Q: One phenylalanine of the target, a DUF304 domain-containing protein from a Bacteroidales bacterium, sits between two helices of a 94-residue minibinder. What surrounds it?

The target sequence is MENVFHSRSTFTSLLFNGKLNHILNPWHIFVDANQETITVRNRNPFLIGFDEQIVSFRYIRSIIIDEHLFGADIHVKVLGGSASVYCISKRDAKTIKNILLEYNRTKKGKGIIFS

The starting binder is SNSEKELKKLIRNSAEAVEILKKGGEEYAVQLATAQRLLKILQGAENGELSPEEATKLATLTMKAVVAMEAGDEEEAEEILEELEKYFQKLFGN

Modelled complex:
């Protein structure tokens, strides 16, 4: 019923930026506005499963969206660390930004800072 | 020049991507065809058939079209393909 927004690294962005070890194993990002979580998934470089970082919106201090010619990189900053995905389409990065801006609209006090 | 350095980098990336994509099997056939086409365009510059600037622009437009198609943005893809056709006619039409 409710959908999780899902994006993955595009082939052309990976190619242009030389992220060739990720062509068959793209980054994934899942944004669940109802559960208020962001999940970042990357394949374990040793080919045993994958690394997954689940971050609740309330722990996010800021989001950095770095646009480049063929895509965007998203850095989710929390206290003591970050979760990053690379080479997402600019359209999908904009969608993710809009989801998080809607969350900010309903939150009193400190919201997610975009830069 | 910066254009020549970018051309060599993209040739290297495209050639390596072709080899990686061959291992990916049939689900990566579209990406493989794209990488092969890009490599062919870029090698045209090395062969003197296109300038490095012409090859880079043609490759860039091809990549932008693929990005738009991957995003499902048919309107943007159509605009880029029209620009690609115009540029192709500029280079090879008379």

A: That residue is target F11, in a greasy patch with L15, F16, L20, I23, L24 and F70. Nearby lie the target's polar T10, T12, S89, R91 and D92. All structures and binding effects here come from computation, not measurement. Edits are on the binder, and each mutant is compared with its parent, the best design so far.

Q: What does S14K+E16Y+L38V do? S14 and L38 graze target L15, and E16 rests against target L20.

A: It is predicted to be harmful. The mutant has no reliable placement on the target, so its contacts can't be read and no single edit can be blamed.

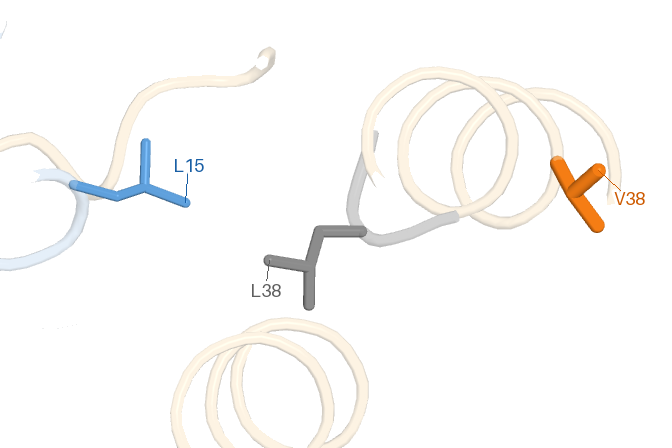
L38V near target L15, overlaid on the parent's pose, with the old side chain gray, the new one orange and target residues blue. These views use one predicted model apiece and draw its polar contacts as dashes; only those that persist from model to model count as bonds in the text.

Q: And Q31R+A35G+D73M? Q31 leans on target F11, A35 brushes it, and D73 just reaches target R91.

A: The prediction is harmful, with the binding mode left uncertain. Glycine may loosen helix 2, or losing an acid near R91 may matter.

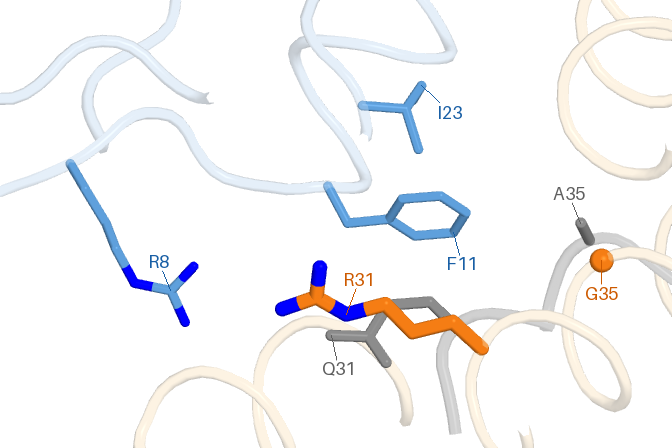
Q31R and A35G with target R8, F11 and I23.

Q: In E16D+L21R+G24A, E16 meets target L20, L21 lies against target F11 and I23, and G24 skims target L24. What happens?

A: These edits are predicted to be harmful, and no clear arrangement emerges. Arginine's charge may suit that greasy spot poorly, though it isn't tested alone.

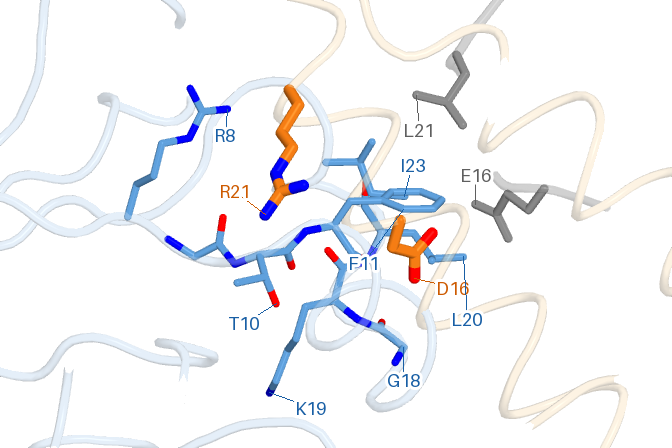
L21R and E16D overlaid on the parent's pose, with target residues including F11, L20 and I23.

Q: What about K9Q+I20T+E70M? K9 grazes target F16, I20 contacts target L20 and L24, and E70 lightly touches target T10, F11 and T12.

A: This too is expected to be harmful, and its position is unresolved. Threonine offers the leucines less hydrocarbon, and methionine lacks glutamate's hydrogen-bonding oxygens; either could contribute.

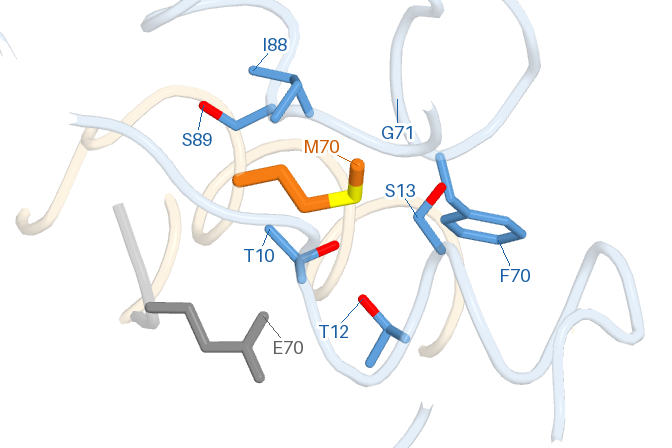
E70M overlaid on the parent's pose, with target residues including T10, T12 and S13.

Q: How does L21M fare, replacing the leucine against target F11 and I23?

A: It is predicted to be harmful, with no dependable pose. Methionine is also hydrophobic, so greasiness alone seems insufficient; its extra length may fit badly.

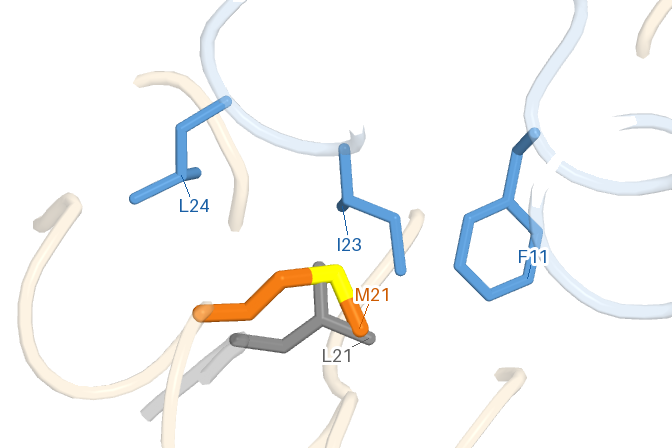
L21M with target F11, I23 and L24.

Q: A17 only brushes target L15 and I23. What does A17L do?

A: By itself it is predicted to be harmful. The complex becomes uncertain, perhaps because there is little room beyond alanine's methyl group.

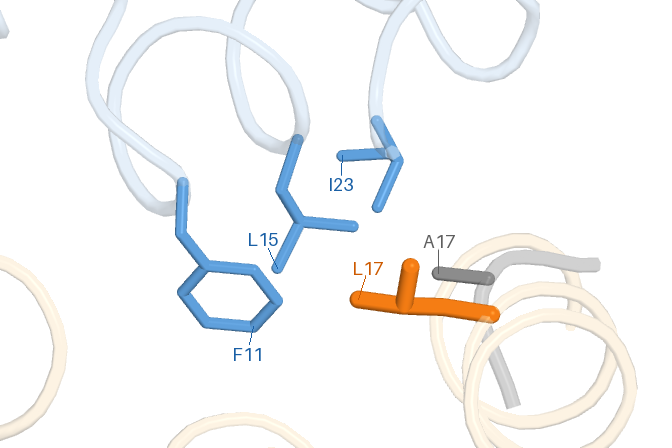
A17L with target F11, L15 and I23.

Q: Next is Q31E+G72N+I80V. Q31 rests on target F11, while G72 and I80 make no lasting target contact.

A: This mutant is predicted to be helpful and becomes the parent. E31 stays against F11, N72 makes a backbone hydrogen bond with target R91, and binder E70 settles onto target T10. V80 stays out of contact. The added polar anchoring may explain the gain, but the edits share the credit.

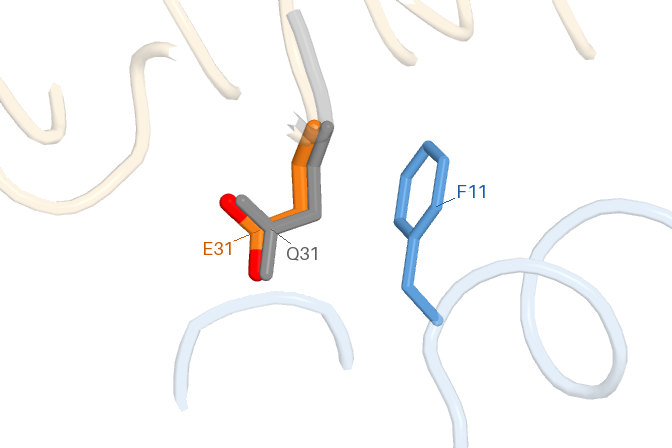
Q31E with target F11.

Q: And L10I+A35M+V67E? L10 contacts target F16, A35 grazes target F11 and L15, and V67 sits against target T12 and F70.

A: The predicted effect is very harmful, with no trustworthy placement. Glutamate may resist burial beside F70, and methionine may crowd F11.

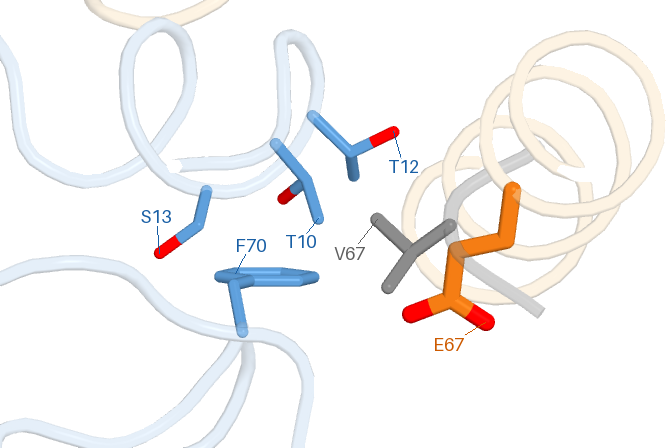
V67E with target T10, T12, S13 and F70.

Q: What of A17V+E31V+V66H? A17 skims target L15 and I23, E31 touches target F11, and V66 meets target T12.

A: It is predicted to be strongly harmful, and the pose is unclear. Valine, like leucine earlier, may overfill position 17, though the other edits could matter as much.

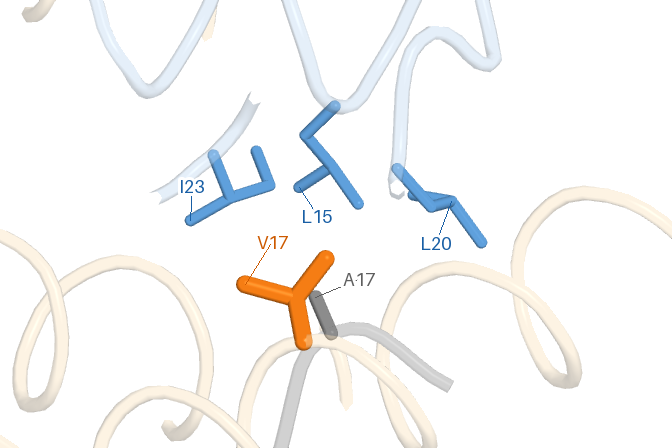
A17V with target L15, L20 and I23.

Q: Consider Y28I+V67L+E70H. Y28 lies against target L24 and hydrogen-bonds to its backbone, V67 contacts target T12 and F70, and E70 touches target T10 and hydrogen-bonds to T12.

A: Together they are predicted to be very harmful, leaving no credible pose. Isoleucine cannot replace tyrosine's hydrogen bond, and histidine may not reproduce glutamate's.

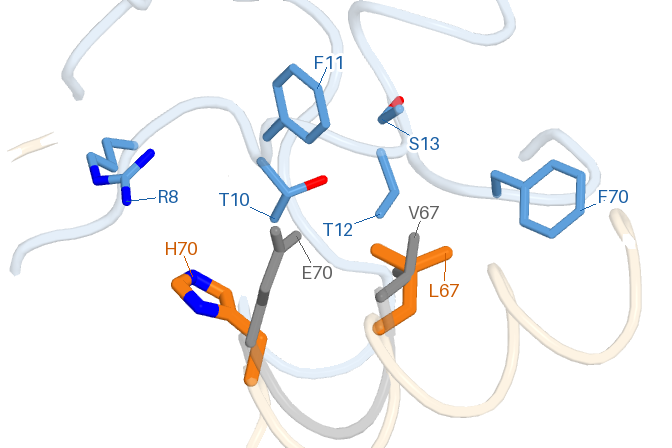
V67L and E70H with target residues including T10, T12 and F70.

Q: I41, in helix 2, has no consistent target contact. What does I41V do?

A: The edit is predicted to be harmful, and the placement turns uncertain. Target contacts don't explain this; the binder's own packing might.

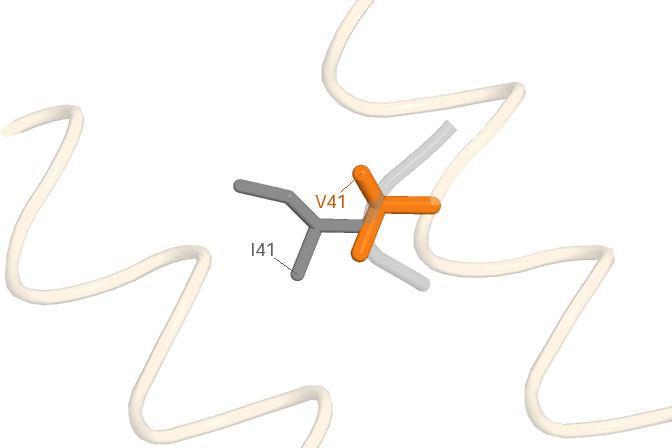
I41V, with no target residue close enough to draw.

Q: And M63Q+E70Q+A71L? M63 lies against target F16 and F70, E70 engages target T10 and T12, and A71 grazes target S89 and R91.

A: The prediction is severely harmful, with no settled binding mode. A polar amide may suit two aromatic rings less well than methionine, and position 70 also loses its charge.

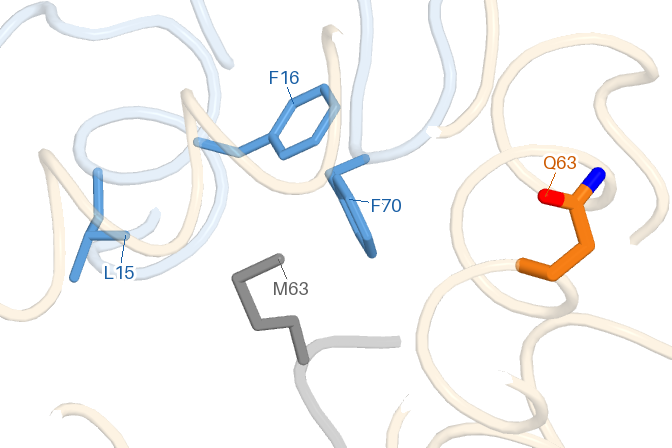
M63Q overlaid on the parent's pose, with target L15, F16 and F70.

Q: In K22E+E31A+N72S, K22 has no stable target contact, E31 rests on target F11, and N72 makes its backbone hydrogen bond with target R91. What follows?

A: This combination is predicted to be very harmful, and its contacts can't be trusted. Alanine may be too short to cover F11, but that is only one candidate.

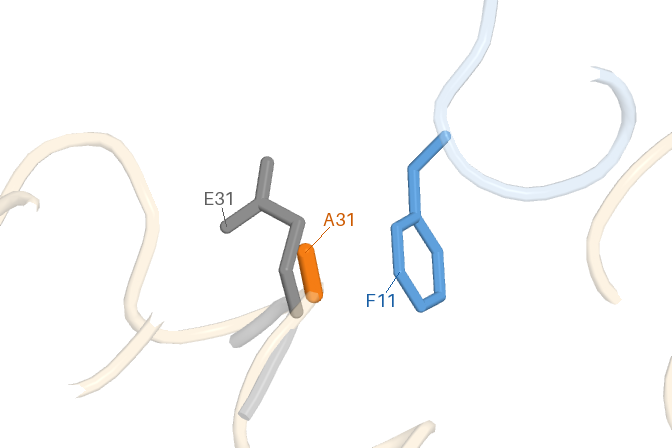
E31A with target F11.

Q: What about L21A+K64T+K86A? L21 contacts target F11 and I23, K64 lies against target L69 and F70, and K86 makes no regular target contact.

A: These edits are predicted to be helpful, and are carried forward. A21 drops out of contact, T64 only brushes F70, and A86 stays clear. Meanwhile binder A17 closes onto F11, and binder I20 and Y28 onto I23. Trimming position 21 may let its neighbors approach, which would fit the results with longer methionine and arginine, but L21A isn't isolated.

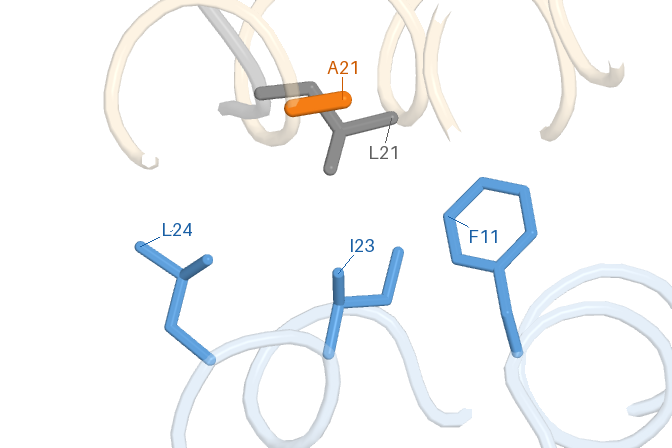
L21A with target F11, I23 and L24.

Q: G93, near the binder's C-terminus, has no persistent target contact. How does G93S do?

A: It is predicted to be very helpful, giving the new parent. S93 makes no steady contact either, yet the interface shifts. Binder V66 meets target F11, and binder E70 hydrogen-bonds to the backbone of target F11 and T12. Binder A17 releases F11 and L15, and binder A35 releases F11. Serine may restrain the tail, but the contacts don't show how the effect travels.

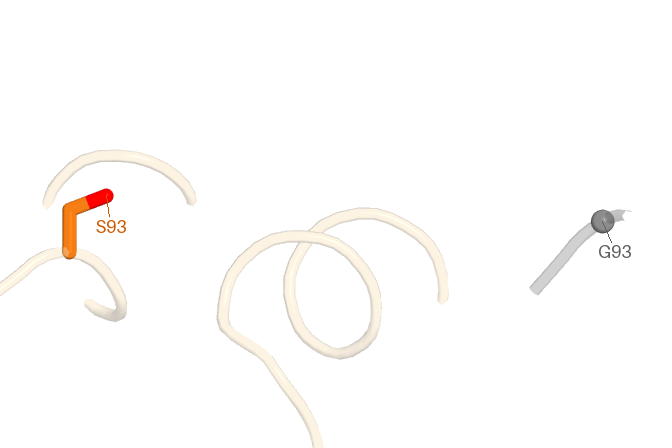
G93S, with the old binder overlaid on the new pose and no target residue close enough to draw.

Q: And E31Q+E70D+N72E? E31 touches target F11, and N72 now hydrogen-bonds to target D92. E70 rests on target T10 and hydrogen-bonds to T12 and to the backbone of F11 and T12.

A: The set is predicted to be harmless, with no real gain, so the parent stays. Q31 still touches F11. D70 keeps T10 and the F11 backbone bond, losing the T12 bonds but gaining a salt bridge with target R8. E72 puts a like charge beside D92. Gains and losses may cancel.

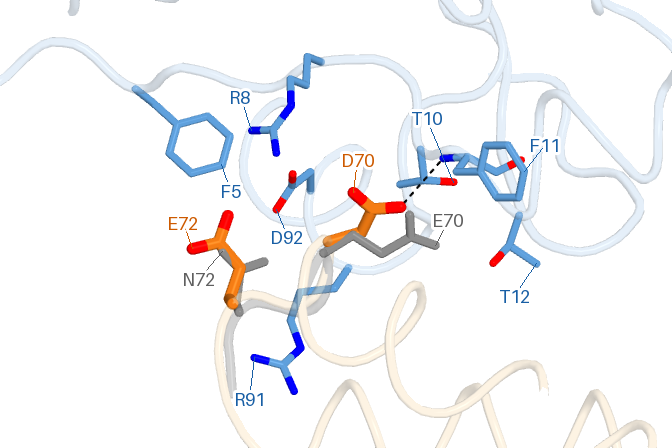
E70D and N72E with target residues including R8, T10, F11, T12 and D92.

Q: Which design is best overall?

A: The one carrying L21A+Q31E+K64T+G72N+I80V+K86A+G93S. It is predicted to bind far better than the start, with a confidently modelled interface.

Its sequence is SNSEKELKKLIRNSAEAVEIAKKGGEEYAVELATAQRLLKILQGAENGELSPEEATKLATLTMTAVVAMEANDEEEAEEVLEELEAYFQKLFSN

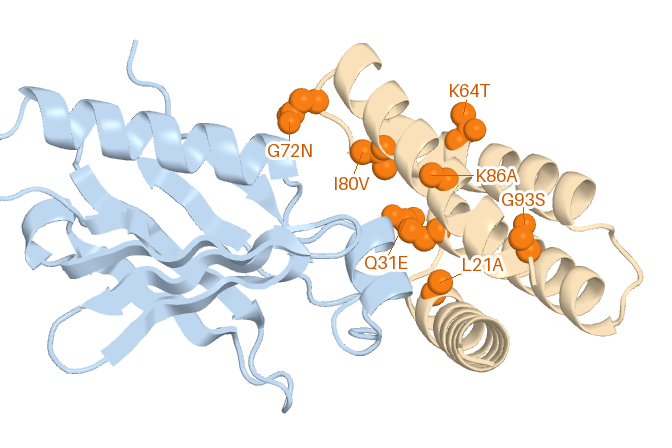
The final complex, with the target pale blue, the binder pale orange and side chains that differ from the start as orange spheres.

Q: What does this target want from a binder?

A: The predictions favor broad hydrophobic cover. Binder L10, M63, L84, Y87 and F88 surround target F16, with L84 and Y87 also reaching target F70. Binder I20 and Y28 cover target I23 and L24, while N13, E16 and I20 meet target L20. Binder E31, T34 and V66 cradle target F11, and either glutamate or glutamine appears to suit position 31.

At the polar edge, they favor an acid at binder position 70 to accept hydrogen bonds from the target backbone. Binder D73, E75 and E79 form salt bridges with target R91, E76 hydrogen-bonds to target S89, and N72 to target D92.

Away from direct contact, they favor small residues at binder positions 17 and 21, isoleucine over valine at 41, and serine over glycine at 93. They suggest avoiding extra bulk at 17 and, more tentatively because those edits come in groups, removing the acid at 70 or putting polar side chains at 20, 63 and 67.